Scientist: The target's very first residue, a methionine, lies right in the site that this nanobody faces. The target is a dinitrogenase iron-molybdenum cofactor biosynthesis domain-containing protein from Actinomycetota.

The target sequence is: MIVCVPVLPDGTVDPRWGRADRLAVADVEDGRVRSWEEHQVDWSVRHDEGSAARHHARVARFLLDHHVHDVVAHHVGEGMVRQLGIMKVVLHLGAEGDARAAVVRALASDTAPPGRPALLEGPADSDSTGVGPATPPTA

The starting nanobody is: QVQLVESGGGLVQAGGSLRLSCAASGFPELWGIMAWYRQAPGKEREWVAAIYLQLGIIKYADSVKGRFTISRDNAKNTVYLQMNSLKPEDTAVYYCYVKQVEEYWGQGTQVTVSA

Predicted complex (target, then binder):
Amino acid sequence: MIVCVPVLPDGTVDPRWGRADRLAVADVEDGRVRSWEEHQVDWSVRHDEGSAARHHARVARFLLDHHVHDVVAHHVGEGMVRQLGIMKVVLHLGAEGDARAAVVRALASDTAPPGRPALLEGPADSDSTGVGPATPPTA
Amino acid sequence: QVQLVESGGGLVQAGGSLRLSCAASGFPELWGIMAWYRQAPGKEREWVAAIYLQLGIIKYADSVKGRFTISRDNAKNTVYLQMNSLKPEDTAVYYCYVKQVEEYWGQGTQVTVSA
């Protein structure tokens, strides 16, 4: 299984996806990392060099060229979630800490997943009005 | 409107067989990871089996290996769980789960295995 995870220079998960500068592409089999290759992509700069559509195409090309089946990330913006869905790339959210361990944990959830993890968290992806969780209607 | 509907549950004697179906509606195409979970009364929900639909990779929990088989029918957007050599400890509500960029759960189907 070919997995892509954004990484920081210290080897931890980069919390950014669309603006990450370095991506690891890993072959993972039976809970073991068979290969780990890191690619400098500088998306923090390239993201702003054109339209959002141009950057989405850049990300899509990277994933296609490396035959990526799964993305492991902390969070992913709505436009990129849509792009990953079009590409039929499985998305694992909430990744943090050591990137190799995070990839192994994300794929291991297929055999013992937690209950219902939060899908997309972040103030940028939600209404910022400060409305707390409403009590469900008694309807 | 995305929906997962399980069917094929019921009452069966120990040693018997059942085939569960998970029909996916509102999906343009069924892809990603499909899994079966089960929950017995008073217990936590546990994973049973999974299939990576694009890759055809299949995994089973140790407690069901050799007795359960997961499969798919691409023409019907449906995934199956064939359950053979059923035991009373297999009694549970069985849930279909699909992971793409989002996660989806079915409502569950009851399986009861009598001694």
């Amino acid at each position: 299984m070919i997995v892509c995870v954004p990484v920081l220079p210290d080897g931890t998960v980069d919390p950014r996806w669309g603006r990450a500068d370095r991506l690891a592409v890993a072959d993972v089999e039976d809970g073991r990392v068979r290969s780990w290759e890191e690619h400098q992509v500088d998306w923090s700069v390239r993201h702003d060099e054109g339209s959002a559509a141009r950057h989405h195409a850049r990300v899509a090309r990277f994933l296609l060229d490396h035959h990526v089946h799964d993305v492991v990330a902390h969070h992913v913006g709505e436009g990129m979630v849509r792009q990953l869905g079009i590409m039929k790339v499985v998305l694992h959210l909430g990744a943090e800490g050591d990137a190799r361990a995070a990839v192994v944990r994300a794929l291991a959830s297929d055999t013992a997943p937690p209950g219902r993890p939060a899908l997309l968290e972040g103030p940028a992806d939600s209404d910022s009005t400060g409305v707390g969780p409403a009590t469900p209607p008694t309807a | 409107q995305v929906q997962l509907v399980e069917s094929g549950g019921g009452l069966v004697q120990a040693g018997g067989s059942l085939r569960l179906s998970c029909a996916a509606s509102g999906f343009p195409e069924l892809w990603g990871i499909m899994a079966w979970y089960r929950q017995a009364p008073g217990k936590e929900r546990e994973w049973v089996a999974a299939i990576y639909l694009q890759l055809g990779i299949i995994k089973y929990a140790d407690s069901v290996k050799g007795r359960f088989t997961i499969s798919r029918d691409n023409a019907k957007n449906t995934v199956y769980l064939q359950m053979n050599s059923l035991k009373p400890e297999d009694t549970a509500v069985y849930y279909c789960y699909v992971k793409q960029v989002e996660e989806y759960w079915g409502q569950g189907t009851q399986v009861t295995v009598s001694a």

Numbering is sequential along each chain, with no antibody scheme. How do they fit together?

Colleague: All structures and outcomes here come from computation, not from experiment. The binder's CDR1 meets target Lys88 through Glu29, and Gly85, Lys88, Val89 and Val90 through Trp31. In CDR2, Tyr52 and Leu55 lie against target Met1. CDR3 follows the target strand from Val90 to His92, with a backbone hydrogen bond between binder Gln100 and target Leu91. The framework rests near target Asp110 to Pro113. Each variant is compared with the template, the best design so far.

Scientist: What does Y52R in CDR2 do?

Colleague: Predicted binding is improved. Tyrosine lay against target Met1, whereas arginine forms a salt bridge with Asp70 and leans on Val90. The pose shifts, and binder Lys99 gains a hydrogen bond to target His92. A long, positive side chain probably suits an acid lying beside a nonpolar surface. This variant becomes the template.

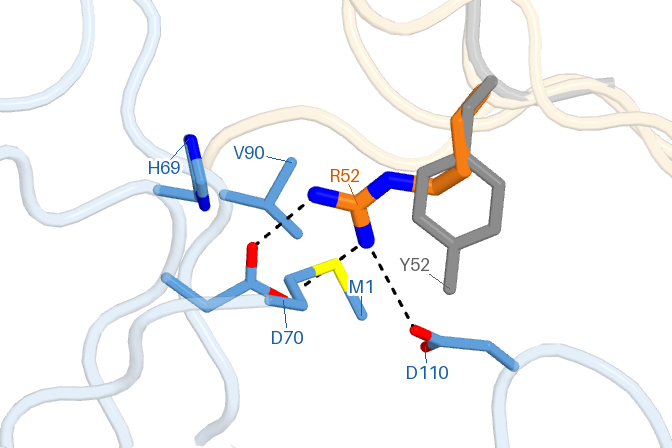
Y52R near target Met1, Asp70 and Val90, with the old binder laid onto the new pose, the old side chain gray, the new one orange and target residues blue. These views use one predicted model apiece and draw its polar contacts as dashes; the text follows the consensus of the predictions, so the two can differ.

Scientist: And R52N at the same position?

Colleague: That reduces predicted binding. Asparagine only grazes target Met1 in a shifted pose, and the contacts with Asp70 and Val90 are gone. It is presumably too short to reach them, and it has no charge to offer the acid. Arg52 stays.

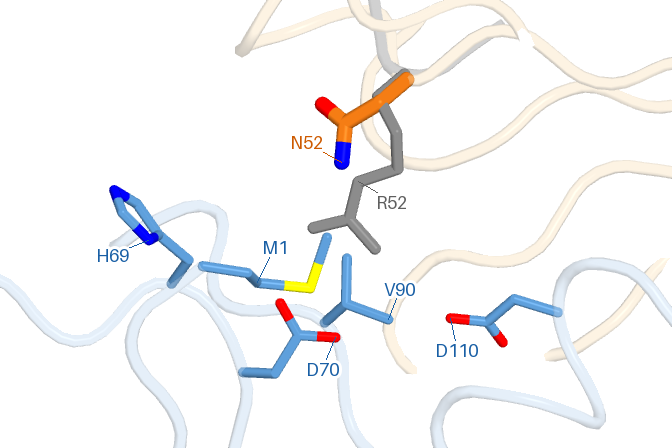
R52N beside target Met1, Asp70 and Val90.

Scientist: How about V101L in CDR3?

Colleague: Predicted binding is essentially unchanged. Leucine keeps valine's hydrophobic contacts with target Val81, Leu84 and Leu91, and adds Gly85. As the pose moves, binder Lys59 pairs with target Asp30 and binder Glu29 settles against Lys88, but Lys99 loses its hydrogen bond to target His92. Gains and losses may cancel, and the template keeps valine.

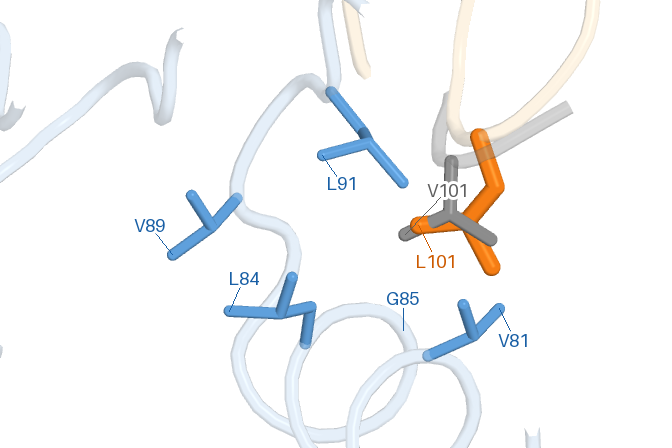
V101L among target Val81, Leu84, Gly85 and Leu91.

Scientist: Suppose W31D in CDR1 is combined with V101I.

Colleague: Predicted binding is greatly reduced, and no reliable pose emerges. Trp31 covered target Gly85 and Lys88 to Val90, a surface that a small, charged aspartate would struggle to cover. That seems a likelier cause than putting isoleucine in valine's place by Leu91, but the edits come together, so neither can be singled out. Both are dropped.

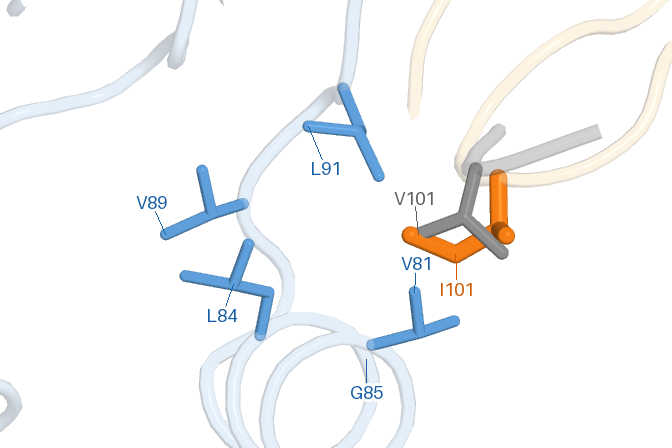
V101I with target Val81, Leu84 and Leu91.

Scientist: What about I33T in CDR1 together with R52A?

Colleague: This pair also leaves predicted binding sharply reduced, with no dependable placement of the nanobody. In the template, Ile33 touches target Asp110 and Arg52 pairs with Asp70. Alanine cannot make that salt bridge, though the smaller threonine may contribute to the loss too. The template stands.

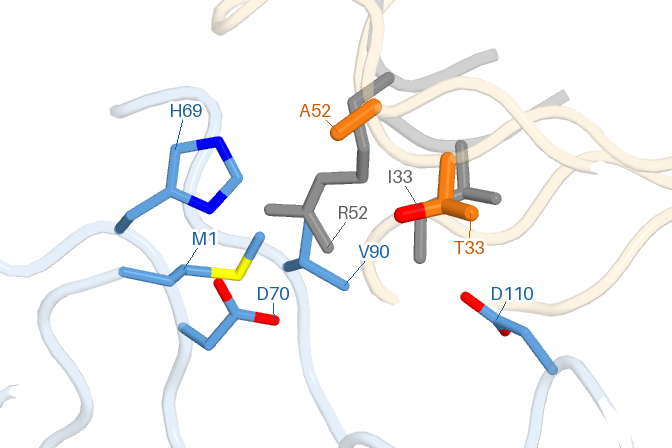
R52A and I33T near target Asp70, Val90 and Asp110.

Scientist: And E29Y in CDR1 with V101W?

Colleague: Predicted binding is heavily reduced, and the pose is too uncertain to read contacts from. Tyrosine lacks the charge that Glu29 offered target Lys88, while tryptophan is far bulkier than the valine by Val81, Leu84 and Leu91. Either could be responsible, and neither is kept.

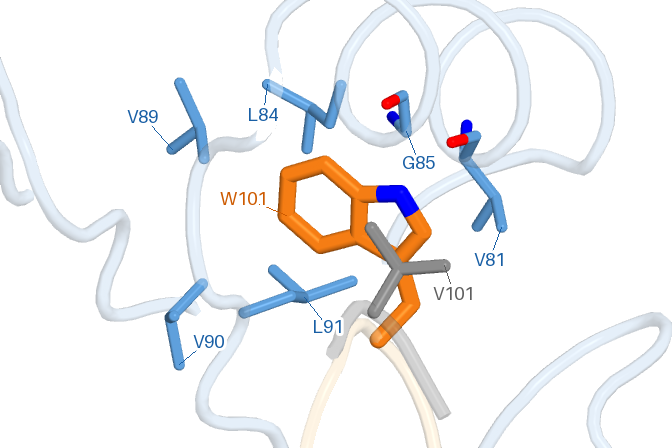
V101W near target Val81, Leu84 and Leu91, with the variant laid onto the earlier design's pose.

Scientist: What happens with R52T alone?

Colleague: A large reduction in predicted binding, again without a trustworthy pose. Threonine is short and neutral, so it probably cannot replace arginine against target Asp70 and Val90. Here a single edit is enough to unsettle the modelled complex, and Arg52 remains.

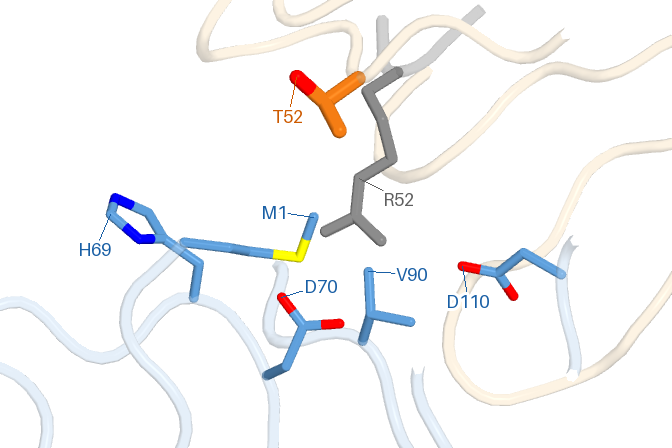
R52T with target Met1, Asp70 and Val90.

Scientist: How does K99R in CDR3 fare?

Colleague: Predicted binding is reduced. Lysine lay along target Val90 and His92 and hydrogen-bonded to the histidine. Arginine keeps Val90, but leaves His92 and bonds to the backbone of Leu91 as the pose shifts. The charge is the same, so the shape of its broader tip may be the difficulty. The template retains lysine.

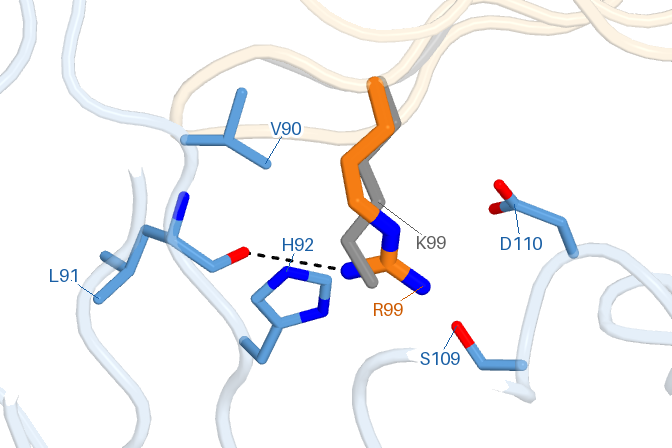
K99R along target Val90, Leu91 and His92.

Scientist: And the reverse swap in CDR2, R52K?

Colleague: Predicted binding is reduced here too. Lysine still forms the salt bridge with target Asp70, but rests against Met1 instead of Val90. New framework contacts with target Thr111, Ala112 and Pro114 do not make up the difference. Charge alone appears insufficient; arginine's reach and flat guanidinium group may fit better, and it stays.

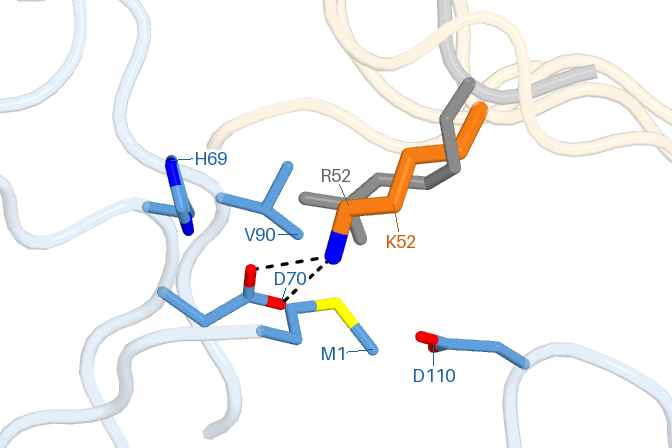
R52K beside target Met1, Asp70 and Val90.

Scientist: What does K99Y give?

Colleague: Little or no change in predicted binding, although the pose moves. Tyrosine gives up target His92, lies on Val90 and Leu91, and hydrogen-bonds to the Leu91 backbone. Binder Gln100 loses its own bond to that backbone and Val101 leaves target Val81 and Leu84, while binder Lys59 finds the backbone of target Leu107. It looks like an even trade, suggesting that position 99 need not be charged. The edit is not carried forward.

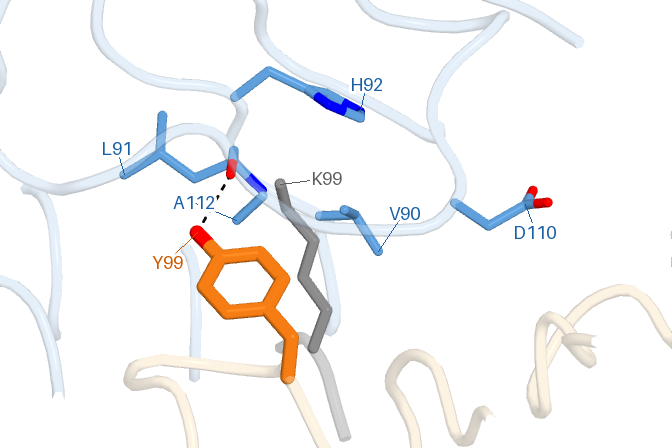
K99Y along target Val90, Leu91 and His92.

Scientist: Take V101T with E103Q, both in CDR3.

Colleague: Together they improve predicted binding. Threonine, about the size of valine, stays against target Leu84 and Leu91 but lets go of Val81. Glu103 had no lasting contact, and glutamine just brushes target Ala134. Binder Glu29 also nestles against target Lys88. These small differences don't clearly explain the gain. Removing a negative charge might help against an acidic target, but neither edit can take the credit alone. Both enter the template.

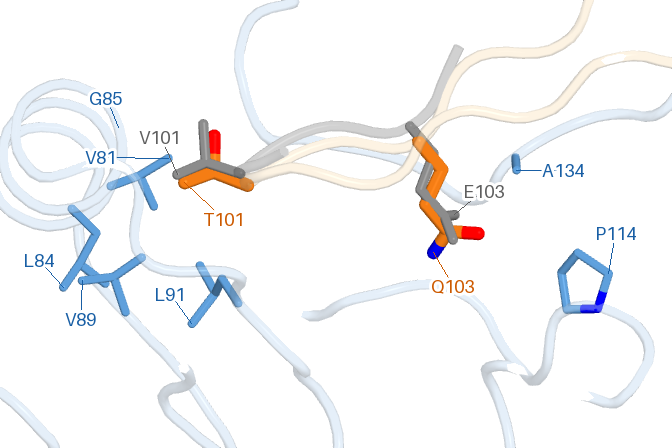
V101T and E103Q with target Val81, Leu84, Leu91 and Ala134.

Scientist: From there, what about T101W?

Colleague: Predicted binding is strongly reduced. Tryptophan touches target Val81 and Leu91 but loses Leu84, and the pose shifts. Since valine, leucine and threonine are all accommodated here, the large ring is probably too bulky for the space between the target's helix and strand. Thr101 stays.

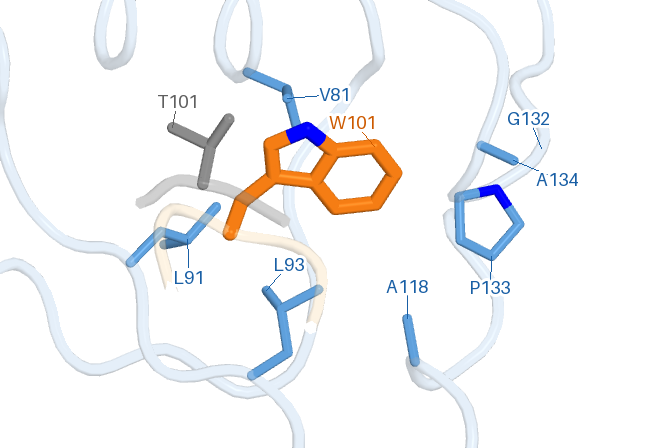
T101W near target Val81 and Leu91.

Scientist: And A50P with R52S, both in CDR2?

Colleague: The result is much reduced predicted binding. Position 50 has no consistent target contact as either alanine or proline. Serine has none either, whereas Arg52 in this template reaches Met1, Val90 and Asp70. The binder moves and picks up hydrogen bonds to the target backbone at Lys88 and Asp110, evidently without compensating. The loss fits the other short residues at 52, though proline could also distort the binder's strand. Neither edit is kept.

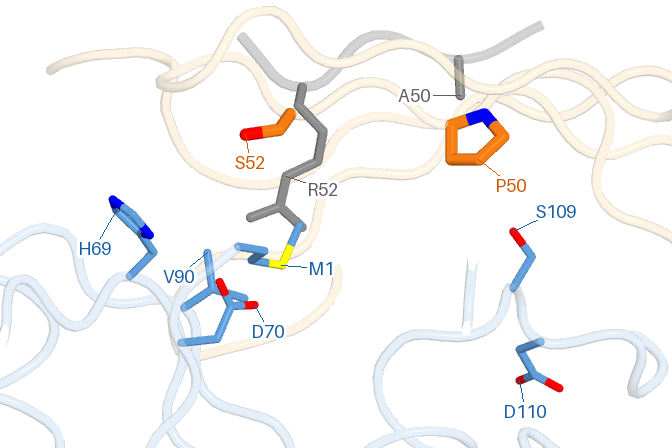
R52S and A50P near target Met1, Asp70 and Val90.

Scientist: What is the effect of E29D in CDR1?

Colleague: Predicted binding stays about the same. Aspartate, like glutamate, sits against target Lys88 and forms the salt bridge, and binder Tyr37 gains contact with target Pro113. The flexible lysine can presumably meet an acid of either length. The template keeps Glu29.

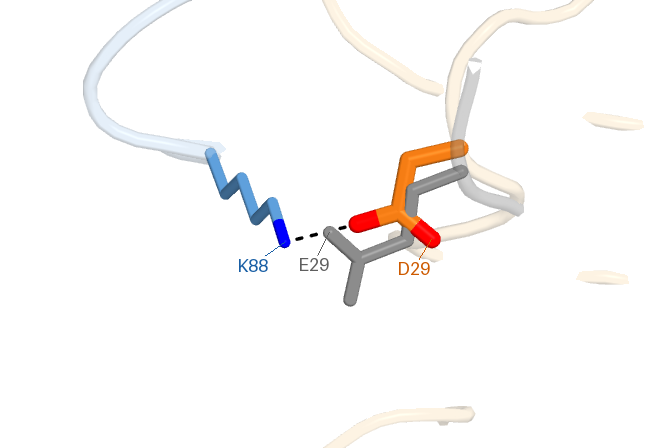
E29D facing target Lys88.

Scientist: How about I33Q, also in CDR1?

Colleague: With glutamine, predicted binding is improved. It lies against target Asp110, as isoleucine did, while the pose shifts and binder Tyr37 meets target Pro113. An amide is plausibly a better neighbour for an acid than a hydrocarbon is, but no new hydrogen bond from it appears, so the contacts explain little. This variant becomes the template.

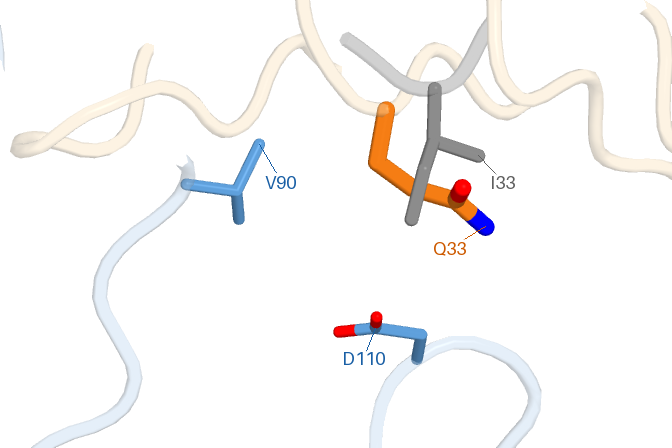
I33Q near target Val90 and Asp110.

Scientist: And L55W in CDR2?

Colleague: Predicted binding is reduced by a large margin. Tryptophan touches the same target residues as leucine, Met1 and His69, so the contacts don't account for the drop. The rigid ring may simply fit there less comfortably. Leu55 stays.

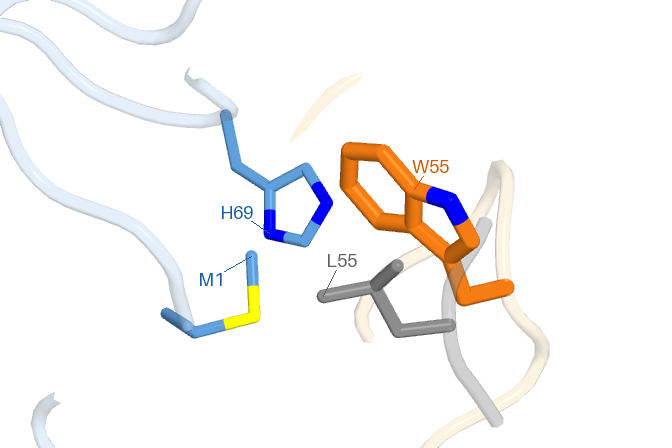
L55W against target Met1 and His69.

Scientist: Which design comes out best overall?

Colleague: The one carrying Y52R, V101T, E103Q and I33Q. Its predicted binding is greatly improved over the start, and its interface is modelled with confidence.

Its sequence is: QVQLVESGGGLVQAGGSLRLSCAASGFPELWGQMAWYRQAPGKEREWVAAIRLQLGIIKYADSVKGRFTISRDNAKNTVYLQMNSLKPEDTAVYYCYVKQTEQYWGQGTQVTVSA

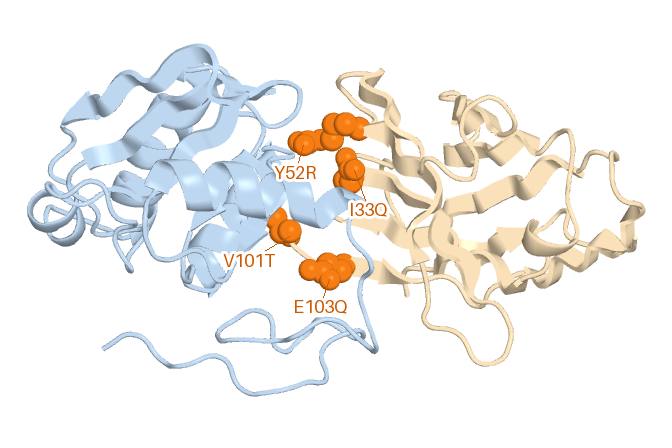
The whole final complex, with the target pale blue, the binder pale orange and the side chains that differ from the start as orange spheres.

Scientist: So what does this target want from a binder?

Colleague: The predictions most clearly favor arginine at binder position 52, which in the final model pairs with target Asp70, bonds to the His69 backbone and lies against Met1 and Val90. They also favor a modest side chain at 101 against target Val81, Leu84 and Leu91, with Thr101 and Gln103 supported as a pair, and glutamine at 33 beside target Asp110. Either acid serves at 29, opposite target Lys88. Lysine at 99 reaches target His92 and, in the final model, Asp110, though tyrosine did about as well when tried.

Around these, the model keeps binder Trp31 over target Gly85 and Lys88 to Val90, Leu55 by target Met1 and His69, the backbone bond from Gln100 to target Leu91, and framework Tyr37, Arg45, Trp47 and Trp105 along target Thr111 to Pro114. The predictions disfavor short neutral residues or lysine at 52, arginine at 99, and tryptophan at 55 or 101.